Target, the Hpt domain-containing protein of Eisenbergiella tayi (possibly one domain of it): MKFLKMVLKDTSFKDLCDAMEEQDYEKAFRAVHTLKGVLLNLGLTVQGRYAAALTEALRGRQENEEIKPLFTQLVSSYGEMCSAIKELAETSETGGIQNG

Starting antibody Fv, heavy and light variable domains: VH: QVQLQQSDAELVKPGASVKISCKASGYNFAKFETHWAKQKPEQGLEWIGYIEPRNGDSKYNEKFKGKATLTADKSSSTAYMQLNSLTSEDSAVYFCKRGNPRHWGQGTTLTVSS VL: DIQMTQSPASLSVSVGETVTITCRASENKPILVAWYQQKQGKSPQLLVYARVVLKDGVPSRFSGSGSGTQYSLKINSLQSEDFGSYYCQHDYDDLVTFGGGTRLEIK

Here is the predicted structure of the unmutated complex.
């Protein structure tokens, strides 16, 4: 649980979004490569697979038609993950208080 | 700096056509999509479509197919939107916009008046 | 086609209040959401992109949120310069849709 809260403090997702908004594919590649490592090392395999696919699409540092769909899928999956982590943290604190 | 300079306001009669221009400067025009949007007075924004100047590919909101035609001239870094068969419903401010990174033109007011 | 239903259409509020503007997507698809502010007679200006990322230079009292079909722009502690119109935008499969807009007026 505490490792999952660390994902909420990671800056690589924001860095990826900023780079994508500016169409800076060098920065986008570096950001998503870091994000992939964070997600996979924390066992977040669904989001990690989207990040891995986007890493490969960005490896050439050039626009192509795979990048935006993969980025959109990653943004969606990452958002659902962050909501779920926050709910689990709140439920664990509430349940522990009530049980303890 | 990035600028999208749109052509001057137009006053036209119903049934006519108009061609609005959007001249880009400060960036590589051919590399980026140019989008167009419509805004009637006191109303919201409607997306019309985009054009990719590099290859001429375009995509349209279904509502504007047959009404709007989007073109681009890479040599002049200028996007164009032609509106056909004008009616009073076409009176609006029309914006061009670079896709990403986002930058808006100043708008062109079109008035269709009998 | 994914439509965006934005609410409220208009809102009268005072400086210092907190406001939430919402956009509902008609389908639960992976979409990118942006938020714009538009002052009268001006072009729209980007506030938020990628659902939640605040554009550099936008005051931190603005925030974007949402997932699935529900997306929100929140403005904490309204300032006088925040009055104007607000629009959400989404894109999916190279199609772009704007919400209907929210006019935020001084009470």

The site is mostly helical. One stretch of the target offers K14, C17, D18, E21 and E22, followed by Q23 in a loop, and another offers K68, F71, T72, Q73, V75 and S76. The heavy chain gathers around E21 to Q23, while the light chain spans both stretches. Antibody residues are marked heavy or light and numbered sequentially along each chain; unmarked residues are the target's. Every structure and binding outcome here is computed, and none comes from an assay.

Heavy N100 in CDR-H3 hydrogen-bonds to E21 and Q23, light L32 in CDR-L1 rests on F71, T72 and V75, and light V53 in CDR-L2 lies against K14 and C17. If we make heavy N100->D, light L32->F and light V53->T, do we lose affinity? Yes, predicted affinity falls steeply, and the mutant has no reliable placement. Aspartate could repel E21, phenylalanine could crowd its patch, and threonine is more polar than valine, but the three effects cannot be separated. The starting design remains the running best.

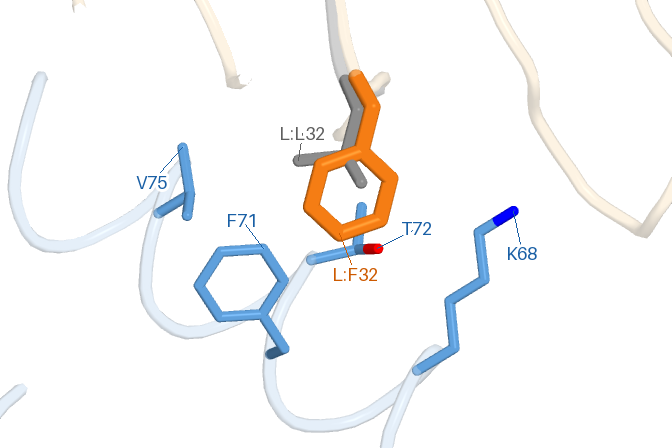
Light L32->F laid onto the earlier pose near K68, F71, T72 and V75, with the old side chain gray, the new one orange and target residues blue. Dashes in these pictures mark polar contacts in a single prediction; the text goes by what most predictions agree on, which may be fewer bonds.

Light V53 touches K14 and C17. Is binding diminished in the light V53->L mutant? Yes, it is predicted to be greatly diminished, with no trustworthy pose. Leucine is also hydrophobic, so its extra length or different branching is the likelier problem.

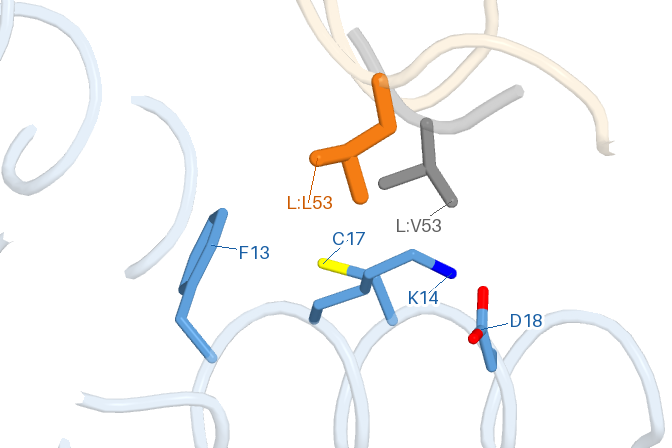
Light V53->L beside F13, K14, C17 and D18.

Heavy R102 in CDR-H3 lies along E21 and forms a salt bridge with it. What's the binding verdict on heavy R102->Y? Unfavorable: much weaker predicted binding, and no settled pose. Tyrosine cannot supply the charge pairing, on which this version of the loop may depend.

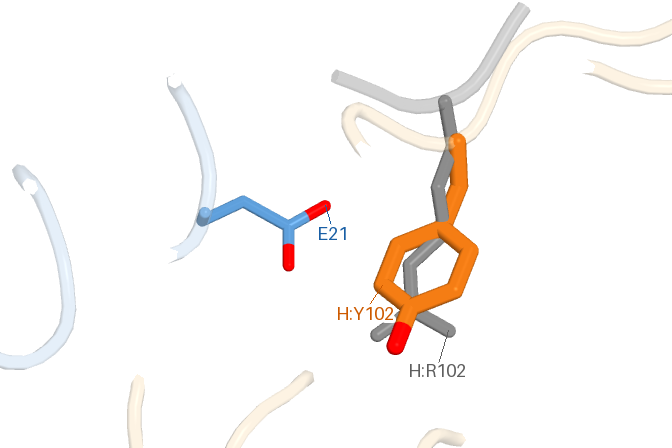
Heavy R102->Y laid onto the earlier pose beside E21.

Light P30 in CDR-L1 sits against T72 and Q73. If we make light P30->Y, do we lose affinity? Yes, the computed loss is large, and the complex cannot be modelled with confidence. A big aromatic ring may not fit where compact proline meets the helix.

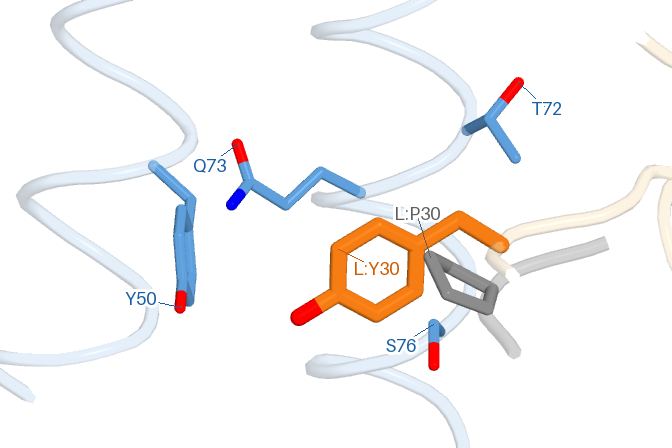
Light P30->Y near target Y50, T72, Q73 and S76.

Light D94 in CDR-L3 has no lasting contact with the target. Is binding diminished in the light D94->N mutant? No, it is predicted to be enhanced. The asparagine only grazes K68, too little to explain the gain, though shedding a negative charge near a site with several acidic residues may help. This mutant becomes the running best.

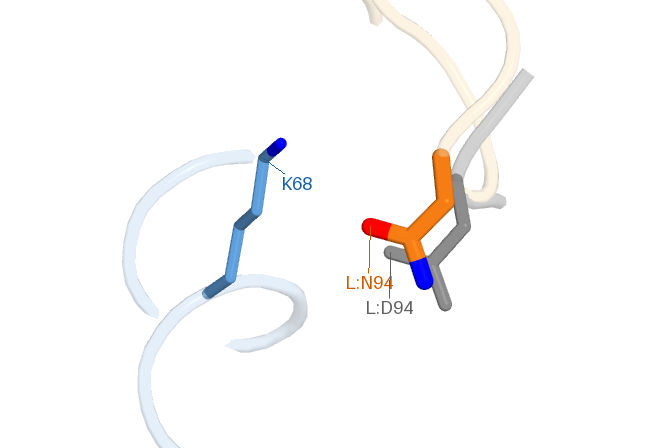
Light D94->N near K68.

Heavy R102 still pairs with E21. What's the verdict on heavy R102->I? Unfavorable: binding is computed to be far weaker, with no dependable pose. A short, branched hydrocarbon has neither arginine's reach nor its charge, and the loop seems to have little else to compensate.

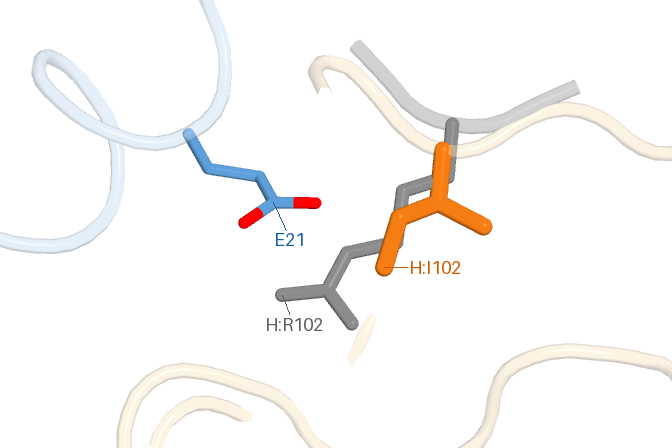
Heavy R102->I laid onto the earlier pose beside E21.

Light R51 in CDR-L2 leans on V75 and S76 and hydrogen-bonds to S76. If we make light R51->K, do we lose affinity? Yes, predicted affinity drops sharply. Lysine only brushes V75, S76 and G79, and the hydrogen bond disappears. Light A50 and light V52 pick up packing on V75 and F13, but heavy N100 loses its bond to E21 and light Y49 its packing on D18. Since the charge is unchanged, arginine's broad, hydrogen-bonding guanidinium group is probably what matters.

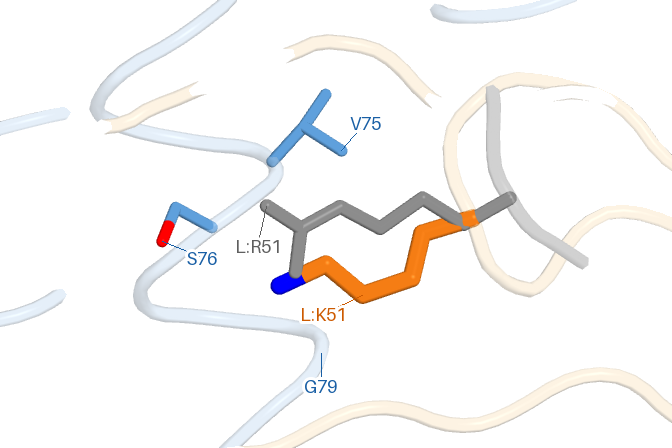
Light R51->K against V75, S76 and G79.

Glutamine could offer a hydrogen bond where heavy R102 makes its salt bridge to E21. Is binding diminished in the heavy R102->Q mutant? Yes, severely by prediction, and no convincing pose emerges. In this setting, a neutral polar group appears to be a poor stand-in for the ion pair.

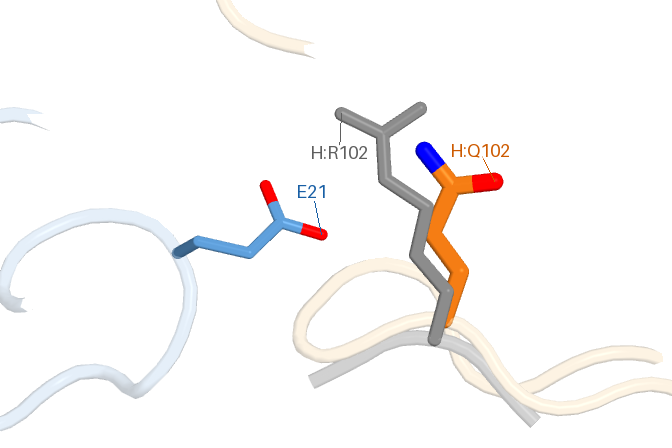
Heavy R102->Q laid onto the earlier pose beside E21.

In the running best, light P30 rests on T72. What's the verdict on light P30->R? Unfavorable: much weaker modelled binding. Arginine lies against Q73 instead, giving up T72. As with tyrosine, a large side chain seems ill suited to this spot.

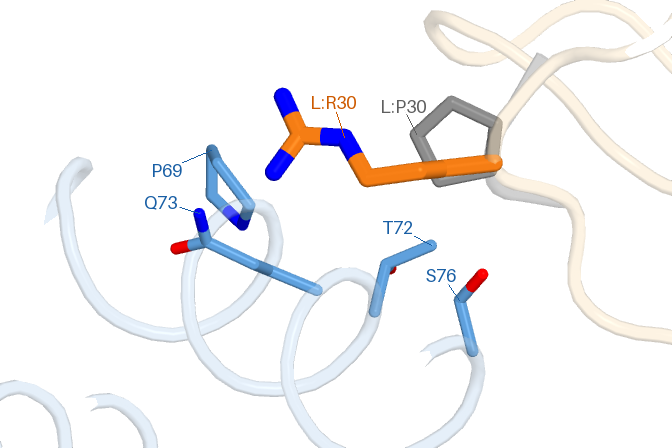
Light P30->R near P69, T72, Q73 and S76.

Heavy R102 holds E21, light P30 touches T72, and light L32 covers F71, T72 and V75. If we combine heavy R102->Q, light P30->V and light L32->W, do we lose affinity? Yes, the predicted fall is large, and the pose is uncertain. The glutamine was already very costly alone, so this says little about the two light substitutions.

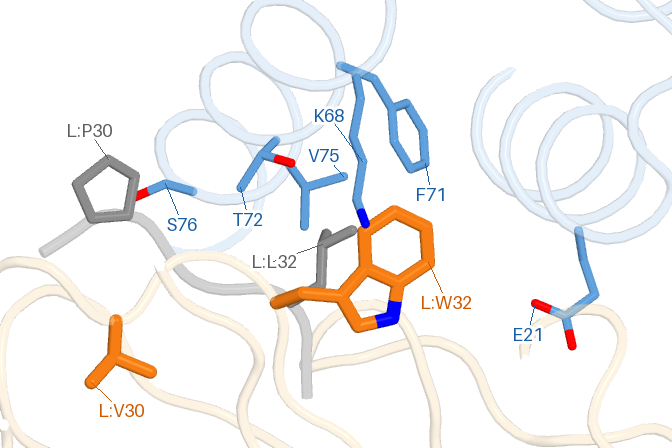
Light L32->W and light P30->V near E21, K68, F71, T72, V75 and S76.

Light I31 in CDR-L1 just grazes T72. Is binding diminished in the light I31->G mutant? No, the prediction is that it improves. Glycine makes no steady contact, but light A50 now packs against V75, light V52 reaches F13, and light N94 hydrogen-bonds to K68. Removing a little-used side chain and freeing the backbone may let the neighboring loops settle closer. The substitution joins the running best.

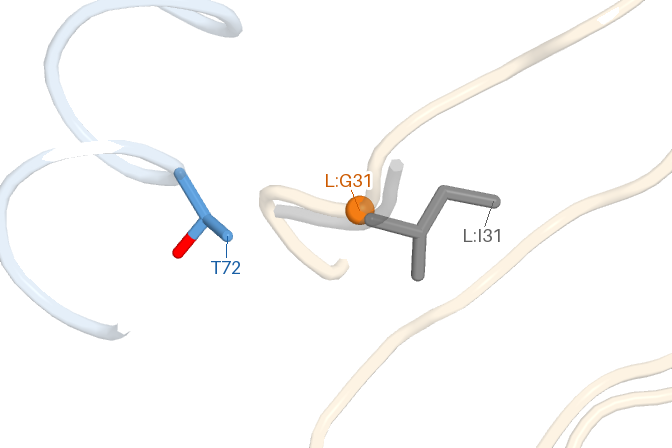
Light I31->G near T72.

Heavy P101 in CDR-H3 presses against E21 and E22. What's the verdict on heavy P101->F? Favorable: stronger predicted binding. The phenylalanine hardly touches E21, but heavy R98 gains a salt bridge to E22 and heavy R102 gains one to D18. Light A50 trades V75 for F13, while light Y49 loses its packing on E21 and light V52 on F13. The benefit is probably indirect, with the loss of proline letting the loop present its arginines to the acidic patch. This mutant is the new running best.

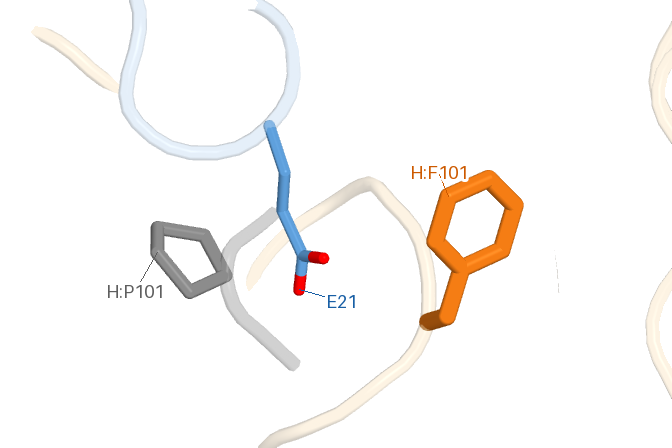
Heavy P101->F beside E21, with the old binder laid onto the new pose.

Heavy R102 now bridges both D18 and E21. If we make heavy R102->F, do we lose affinity? No, predicted affinity is about the same. The ring lies on E21, and a backbone hydrogen bond joins the two residues. Heavy R98 gains a salt bridge to E21, heavy F101 adds a backbone bond to it, and heavy N100 bonds to the backbone of M20. The remodelled loop apparently can compensate for a missing arginine as the earlier one could not, although phenylalanine was never tried there. The running best keeps its arginine.

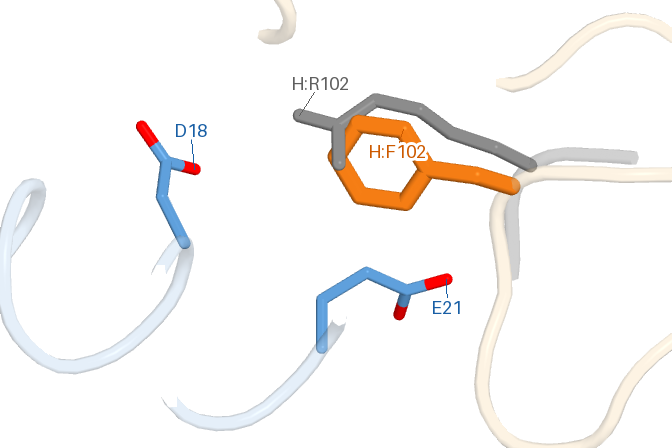
Heavy R102->F beside D18 and E21.

Heavy N100 rests on E21, heavy F101 only skims it, and light Y92 in CDR-L3 has no steady contact. Is binding diminished in the mutant with heavy N100->M, heavy F101->W and light Y92->E? No, computed binding is enhanced. Methionine packs against M20 and E21, while tryptophan spans C17, E21 and F71 and makes a backbone hydrogen bond with E21. The glutamate stays out of contact. Light P30 and light A50 regain T72 and V75, though heavy K31 loses packing on Q23 and heavy R102 comes near the like charge of K14. Added hydrophobic burial is a plausible reason, but no single substitution can be credited. All three enter the running best.

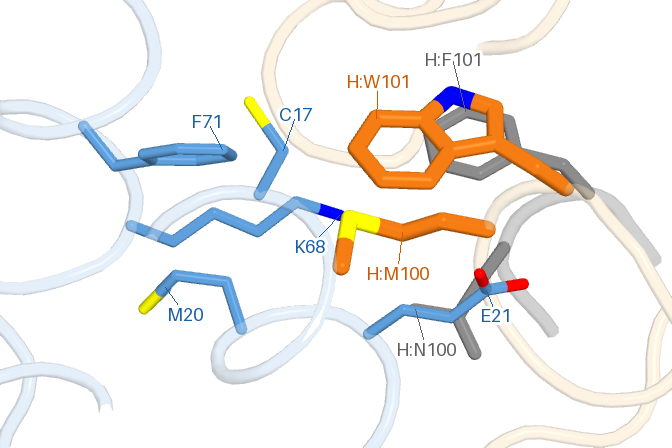
Heavy F101->W and heavy N100->M among C17, M20, E21, K68 and F71.

Light Y49, a framework residue, sits on C17 and hydrogen-bonds to D18. What's the verdict on light Y49->W? Unfavorable: far weaker predicted binding. Tryptophan touches C17, D18 and E21 but loses the hydrogen bond. Heavy W101 loses C17 and its backbone bond to E21, and heavy M100 comes off E21, despite a new salt bridge from light R51 to E80. The two tryptophans may be competing for the same surface.

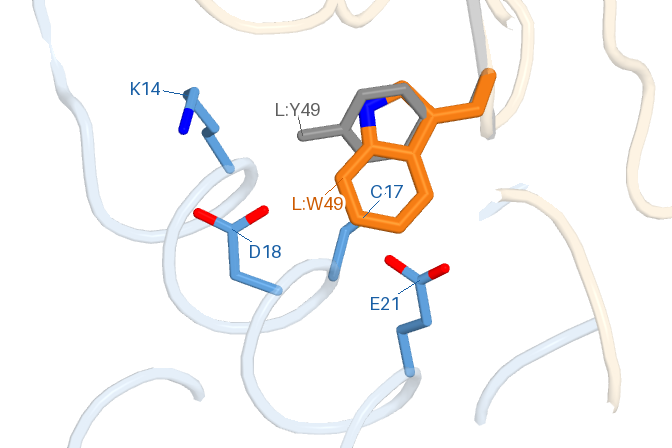
Light Y49->W beside K14, C17, D18 and E21.

Light P30 now touches both T72 and Q73. If we make light P30->N, do we lose affinity? No, modelled affinity is essentially kept. Asparagine preserves both contacts and adds a hydrogen bond to S76, while light D91 loses its salt bridge to K68 and light G64 its backbone bond to K86. A small side chain seems to fit, with gains and losses roughly cancelling. Proline stays in the running best.

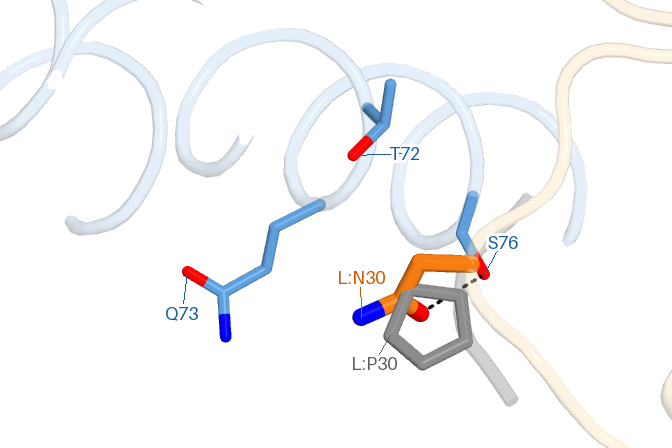
Light P30->N against T72, Q73 and S76.

Light D91 in CDR-L3 forms a salt bridge with K68. Is binding diminished in the light D91->Y mutant? No, predicted binding is little changed. Tyrosine makes only glancing contact with K68, and light P30 slips off Q73. The salt bridge therefore seems to contribute little, perhaps because water competes for both charges. The running best is unchanged.

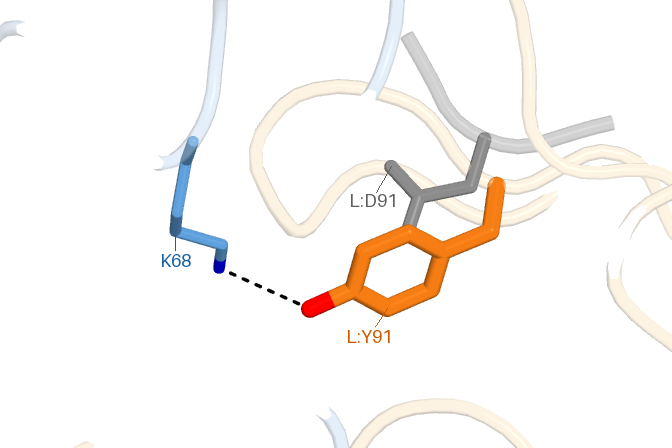
Light D91->Y near K68.

The best design overall carries heavy N100->M, heavy P101->W, light I31->G, light Y92->E and light D94->N. It has a confidently modelled interface and is predicted to bind far better than the start.

Its sequence: VH: QVQLQQSDAELVKPGASVKISCKASGYNFAKFETHWAKQKPEQGLEWIGYIEPRNGDSKYNEKFKGKATLTADKSSSTAYMQLNSLTSEDSAVYFCKRGMWRHWGQGTTLTVSS VL: DIQMTQSPASLSVSVGETVTITCRASENKPGLVAWYQQKQGKSPQLLVYARVVLKDGVPSRFSGSGSGTQYSLKINSLQSEDFGSYYCQHDEDNLVTFGGGTRLEIK

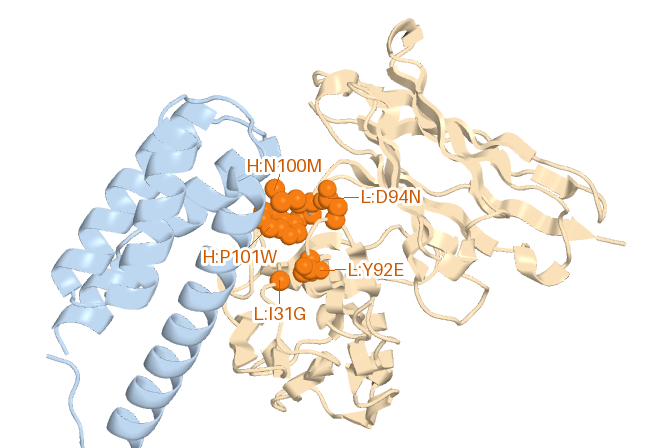
The final complex, with the target pale blue, the binder pale orange and side chains that differ from the start as orange spheres.

For the acidic patch of D18, E21 and E22, the predictions favor a CDR-H3 that presents heavy R98 and heavy R102, with an aromatic residue in place of proline at heavy 101. Methionine at heavy 100 and tryptophan at heavy 101, tested only within a combination, cover C17, M20 and F71. Losing heavy R102 is very costly in the original loop, though phenylalanine is tolerated in the remodelled one.

On the light chain, the predictions favor tyrosine at 49 for its bond to D18, arginine at 51 against V75 and S76, and compact valine at 53 beside F13 and K14. They also favor a small residue at light 30, glycine at light 31 and neutral asparagine at light 94, while the charge at light 91 looks dispensable. Light L32 covers F71, T72 and V75, but was never changed alone. The substitutions to avoid are added bulk at light 30, 49 or 53, and lysine at light 51.